Side-chain choices for a minibinder against a 4'-phosphopantetheinyl transferase domain

The binder covers a surface of helices, strands and loops on its target, a 4'-phosphopantetheinyl transferase domain-containing protein from Micrococcales. Hydrophobic patches here lie beside both acidic and basic side chains. The starting design, a 63-residue minibinder, meets them with its first helix, the end of its second helix and the loop that follows.

Target sequence: MSLLVLPAPAGTTTPAALLAAVLRDAGVPGVGAEARVVRRCVTCGEPGHGKPEVPAALAAGWHVSLAHTATWLVVAASDGGPVGVDVEQVAAVAAHPVADVLLSPDERAAGHLEDAAALTRTWVRKEALLKATGHGLAVPPSSVTLRAPGGDPGLLVWDVPDAAVPRPVAWSETTLGDGDRLALVTAVALAPS

Starting design: GIDREYLYIYAYFWVGEIPDIKTEEDIQKVIDKVVEKLAEYNVPRKELEEKLYEVILEIRERR

Predicted structure:
């Protein structure tokens, strides 16, 4: 299983072009300058939102995800299973009391509150995971307990009734920018159900 | 349902890029940015936009 992540500064490219670039890097044949991205919401059935797919890439076993901030666009691609990616600026997360919404009780005692970067890393890890599973905002992130942000990512507790425990099989983490524009990126790929 | 505090965090970030939220057009700019950020999520678009509108008004009032 491969997991590829490709960032670009916001405004320098489009999501369709950056997705095409990461799929070409993956060796997916027949990918042009821009990927044809389709979305359909599994909750309401309408097009235009929902987890993105590139049908030609999906036919070759490739899943995609994308995320952005005001300054960064990031795409991810994985073969064999669903993928989620998120990017967040540390300063934006630090400016808001997100811990009460974000953290499980166990996480409060396990280094997730050490500083703004630690909290942001936990935030992007949970967002990437919940995007990969397709749950997104429907699952309280406090129902998910992750390994401490200073080490390798991992899922410890999945307290989500009526949903199967996801099986992360690959993670990719990186940092973009610096200073007040420092952003953290996490991508995660899941085993197929 | 959509967790309101999650929406507050995302709206708060984009409000910082539009320093004076005075008009309906200003509110809509923030909504459009947050909706684009959350486009992967399986949330009905109308519900998301309605909740965002309420959250943005609260952020404006707290300033």
């Amino acid at each position: 299983m491969s997991l590829l992540v490709l960032p670009a500064p916001a405004g320098t490219t489009t999501p369709a072009a950056l997705l095409a670039a990461v799929l070409r890097d993956a060796g997916v044949p027949g990918v042009g300058a821009e990927a044809r991205v389709v979305r359909r919401c599994v909750t309401c059935g309408e097009p235009g939102h929902g987890k993105p797919e590139v049908p030609a890439a999906l036919a070759a076993g490739w899943h995609v995800s994308l995320a952005h901030t005001a300054t960064w666009l990031v795409v991810a691609a994985s073969d064999g299973g669903p993928v989620g990616v998120d990017v967040e600026q540390v300063a934006a997360v630090a400016a808001h009391p997100v811990a009460d919404v974000l953290l499980s009780p166990d996480e409060r005692a396990a280094g997730h509150l050490e500083d703004a970067a630690a909290l942001t890393r936990t935030w992007v890890r949970k967002e990437a995971l919940l995007k990969a599973t397709g749950h997104g905002l429907a699952v309280p992130p406090s129902s998910v307990t992750l390994r401490a942000p200073g080490g390798d990512p991992g899922l410890l507790v999945w307290d989500v009734p009526d949903a199967a425990v996801p099986r992360p099989v690959a993670w990719s983490e990186t940092t973009l920018g610096d200073g007040d524009r420092l952003a953290l990126v996490t991508a995660v790929a899941l085993a197929p159900s | 349902g959509i967790d309101r505090e999650y929406l507050y965090i995302y709206a708060y970030f984009w409000v910082g890029e539009i320093p004076d939220i005075k008009t309906e057009e200003d509110i809509q700019k923030v909504i459009d940015k947050v909706v684009e950020k959350l486009a992967e999520y399986n949330v009905p678009r109308k519900e998301l936009e309605e909740k965002l509108y309420e959250v943005i008004l609260e952020i404006r009032e707290r300033r």

Every structure and effect described here is computed, not measured. Each trial edits the best design so far, called the parent, and all edits are to the binder.

Trial 1. Relative to the parent, Y6->I with Y41->F seems to leave predicted complex formation unaffected. In helix 1, binder Y6 lies against target W123, E127, L137 and P141. Isoleucine keeps the last two and adds target V101. In the binder's loop, F41 lacks the hydroxyl that hydrogen-bonds to target E127, but its ring still rests on target K131, G136 and L137. The retained packing may explain the tolerance, and the starting design remains the parent.

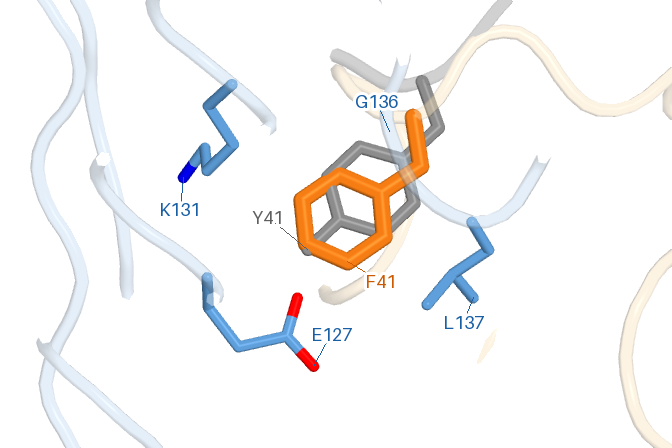
Y41->F beside target E127, K131, G136 and L137, with the old side chain gray, the new one orange and target residues blue. In every panel, a dashed line is a polar contact in that particular model; the text counts only contacts that most of the models share.

Trial 2. For Y6->L with R45->Q, the model predicts essentially unaltered binding. Leucine finds the same partners as isoleucine, target V101, L137 and P141, suggesting that position 6 can manage without an aromatic ring. Binder position 45, in helix 3, only grazes target H49 with either side chain. Neither edit is kept.

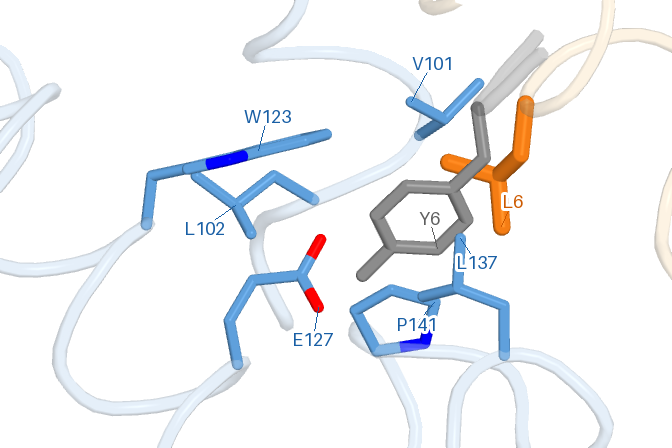
Y6->L among target V101, L102, W123, E127, L137 and P141.

Trial 3. On this prediction, L7->F with I9->L would make binding about the same. Both sit in helix 1, where position 7 only brushes target L137 before and after. Position 9 holds on to target V98 and trades W123 for V101, plausibly an even exchange of hydrophobic partners. The parent stays.

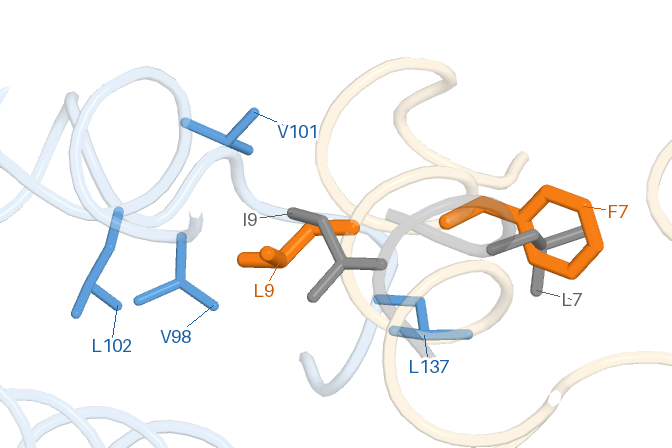
I9->L and L7->F near target V98, V101, L102 and L137, with the old binder laid onto the new pose.

Trial 4. Y6->M with K37->S is predicted to be neutral for binding. Flexible methionine fits against target V101, W123, L137 and P141. In helix 2, binder K37 forms salt bridges with target D86 and E88 and hydrogen bonds to the backbone of target H68 and V87, all of which serine loses. These bonds may be worth less than they appear, since charged groups must shed water to pair, although a compensating gain from methionine is possible. The edits are set aside.

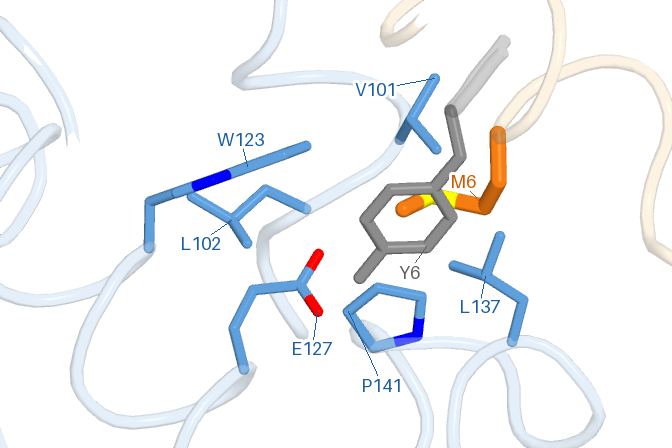
Y6->M among target V101, L102, W123, E127, L137 and P141.

Trial 5. The variant with A39->S and Y41->F shows practically unchanged predicted binding. In the binder's loop, serine preserves the backbone hydrogen bonds to target R39 and G50 and adds a side-chain bond to that arginine. Binder F41 again gives up the bond to target E127. Gain and loss may cancel, or both may be small, and the parent is retained.

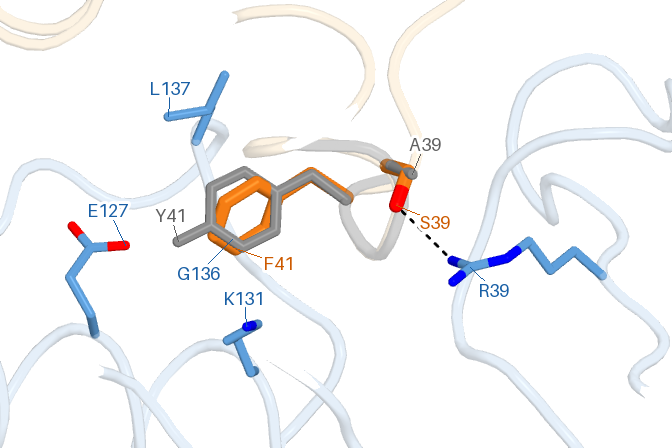
Y41->F and A39->S with target R39, E127, K131, G136 and L137.

Trial 6. Compared with the parent, E5->H with Y8->F appears to leave modelled complex formation unaffected. In helix 1, histidine leans on target V101 just as glutamate does. Binder position 8 has no consistent partner with either ring, so its hydroxyl probably has little to offer the interface. Neither edit carries forward.

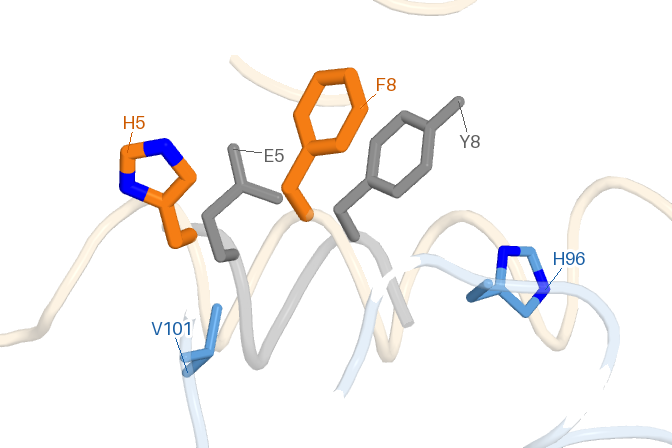
E5->H and Y8->F near target H96 and V101.

Trial 7. For E5->R with Y8->W, the computed result is about the same binding. Arginine reverses the charge at position 5 yet still touches target V101, which suggests that the contact relies on the side chain's carbon atoms. The larger tryptophan only skims target H96. The parent is unchanged.

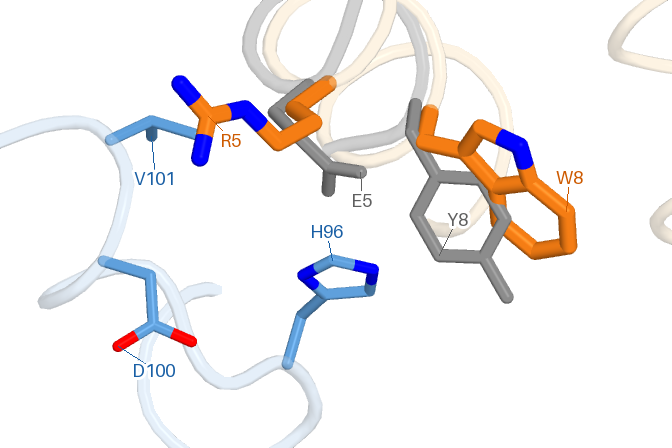
E5->R and Y8->W near target H96, D100 and V101.

Trial 8. As modelled, Y41->F with R45->Q would make binding no different. Binder F41 stays against target K131 and G136 but loses the E127 hydrogen bond and, this time, the L137 contact. Binder Q45 remains at the fringe, by target H49. All three variants with F41 match the parent, so the hydroxyl looks dispensable in this background. These edits are also dropped.

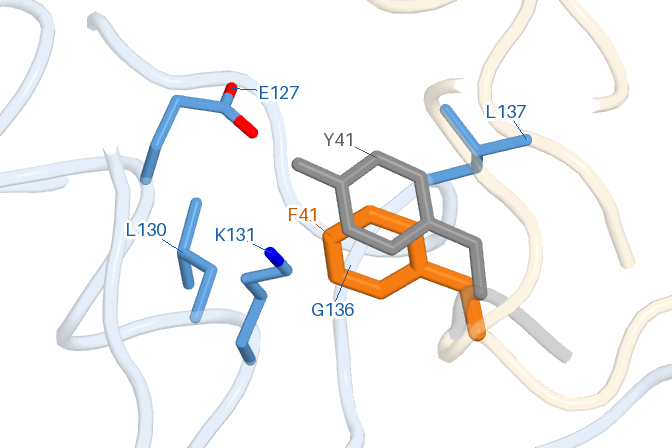
Y41->F with target E127, L130, K131, G136 and L137.

Trial 9. F13->R with E40->D is predicted to be strongly favorable for binding. In helix 1, position 13 exchanges a nonpolar contact with target A92 for a salt bridge to target E88. In the loop, binder E40 pairs with target K51 and K131 and hydrogen-bonds to target S65 and L66. The shorter aspartate gives these up for a salt bridge to target R39, while keeping its backbone bond to target K51 and its contact with P52. Elsewhere, binder Y6 gains packing against target L130 and G136, and binder K37 loses some polar bonds. Better-placed charge pairs may explain the gain, but neither edit can be credited alone. This variant becomes the parent.

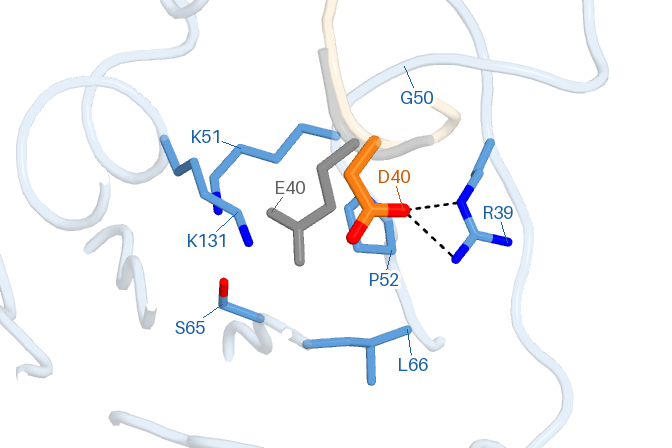
E40->D among target R39, G50, K51, P52, S65, L66 and K131.

Trial 10. Relative to the new parent, L7->Y with A39->G seems to disfavor predicted complex formation severely. In the parent, L7 only brushes target L137, and A39 bonds backbone to backbone with target G50. The variant cannot be placed reliably on the target, so there are no new contacts to explain the loss. Glycine may make the loop too flexible, or tyrosine may fit poorly on helix 1. Both edits are discarded.

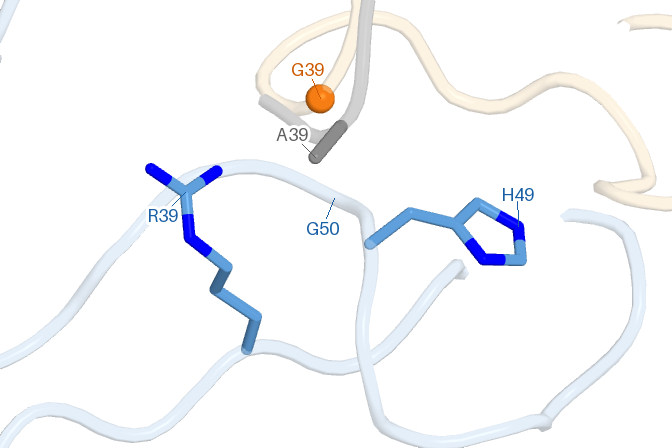
A39->G beside target R39, H49 and G50.

Trial 11. For I9->Y with N42->W, the model predicts greatly impaired binding. Binder I9 nestles among target V98, V101 and W123, while binder N42, in the loop, hydrogen-bonds to the backbone of target K51 and G134. The variant's position on the target is uncertain. Tryptophan cannot reproduce the bonding of a small amide, and either new ring could crowd its site, so the blame is unresolved. The parent stands.

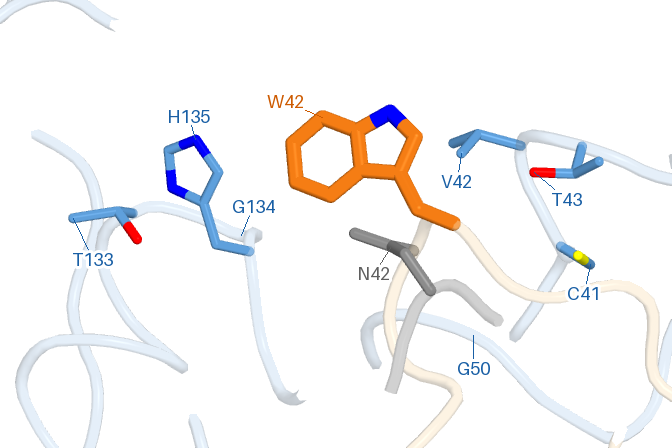
N42->W with target C41, V42, T43, G50, T133, G134 and H135.

Trial 12. For Y10->K with A39->K, the model's output is improved binding. In helix 1, lysine preserves tyrosine's contacts with target W123 and L137 and replaces the hydrogen bond to target E127 with a salt bridge. A long carbon chain with a charged tip plausibly suits this mixed site. Binder K39 keeps the backbone bond to target G50 and lies along target R39, gaining contact despite their like charges. The two contributions are not separated, and both edits pass into the new parent.

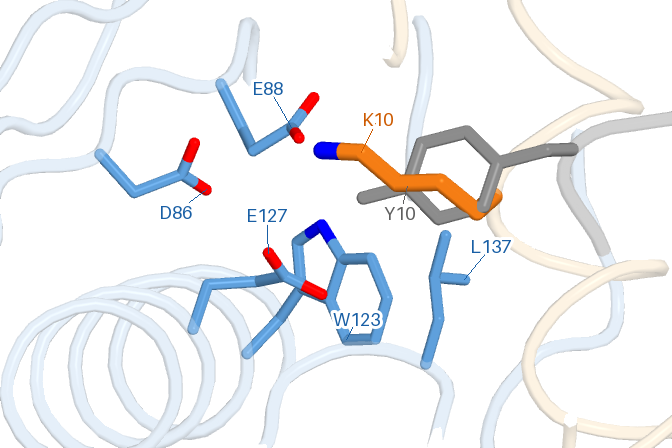
Y10->K among target D86, E88, W123, E127 and L137.

Trial 13. On this prediction, K10->Y with K39->E would make binding weaker. Restoring tyrosine turns the salt bridge with target E127 back into a hydrogen bond. Binder E39 forms a salt bridge with target R39, which looks attractive, yet the pair of edits still loses ground. This hints that lysine at position 10 is valuable, though position 39 again changes alongside it. The parent keeps both lysines.

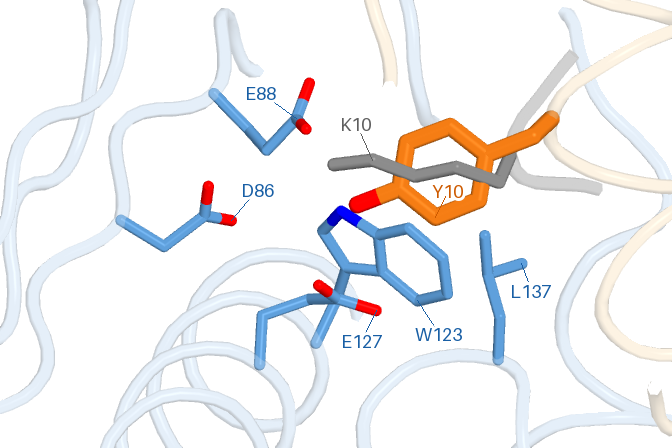
K10->Y among target D86, E88, W123, E127 and L137.

Trial 14. K10->I with N42->L is predicted to be highly unfavorable for binding. No dependable arrangement of the complex emerges, so we can reason only from the parent. Isoleucine has no charge to pair with target E127, and leucine cannot make the hydrogen bonds that join the binder's N42 side chain to the backbone of target V42, K51 and G134. Either loss could matter, and neither edit is adopted.

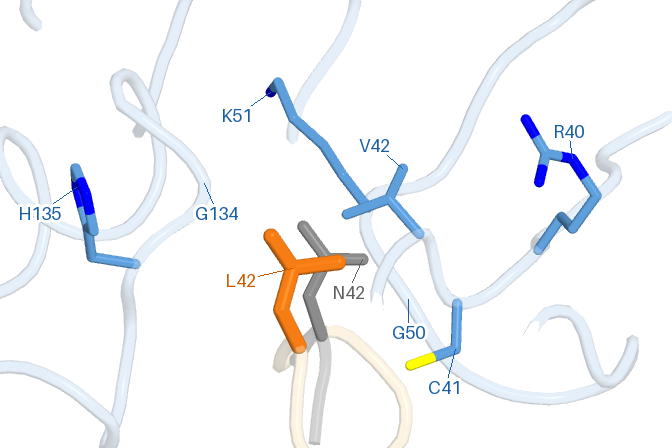
N42->L with target R40, C41, V42, G50, K51, G134 and H135.

Trial 15. The variant with I2->V and D40->W shows sharply reduced predicted binding. Near the binder's N-terminus, position 2 hardly reaches target L137 with either residue. Tryptophan keeps the backbone bond to target K51 and spreads over target P15, R39, P52 and L66, but forfeits the salt bridge to that arginine. Position 40 is the likelier cause, though it is not tested alone. The parent is kept.

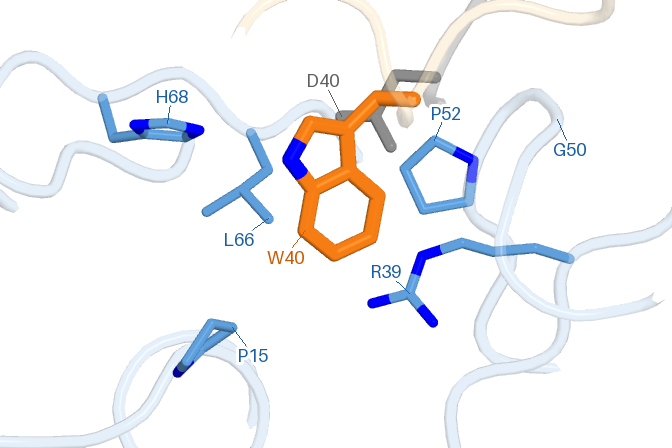
D40->W among target P15, R39, G50, P52, L66 and H68.

The best design overall comes from trial 12. It carries Y10->K, F13->R, A39->K and E40->D, has a confidently modelled interface, and is predicted to bind far better than the start.

Final design: GIDREYLYIKAYRWVGEIPDIKTEEDIQKVIDKVVEKLKDYNVPRKELEEKLYEVILEIRERR

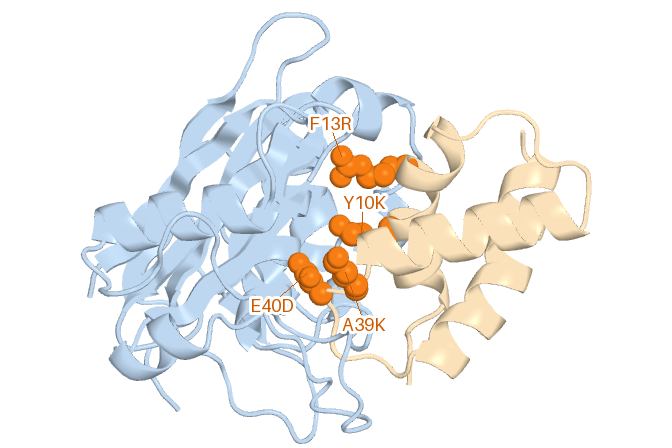
The final complex, with the target pale blue, the binder pale orange and side chains that differ from the start as orange spheres.

The predictions favor a first helix that combines hydrophobic packing with positive charge. Binder positions 6 and 9 cover the surface around target V98, V101, W123, L137 and P141, and in the starting background both accept other nonpolar residues of moderate size. Binder K10 and R13 pair with target E127 and E88 respectively, although each arrives with a partner edit. Binder positions 5, 8, 37 and 45 tolerate the substitutions tried.

In the binder's loop, the predictions favor backbone hydrogen bonds to target H49, G50 and K51, supported by lysine at 39, a short acid at 40 facing target R39, an aromatic ring at 41 and asparagine at 42. On the evidence of paired edits, they argue against glycine at 39, tryptophan at 40, bulky hydrophobic residues at 42, tyrosine at 7 or 9, and removing the positive charge at 10.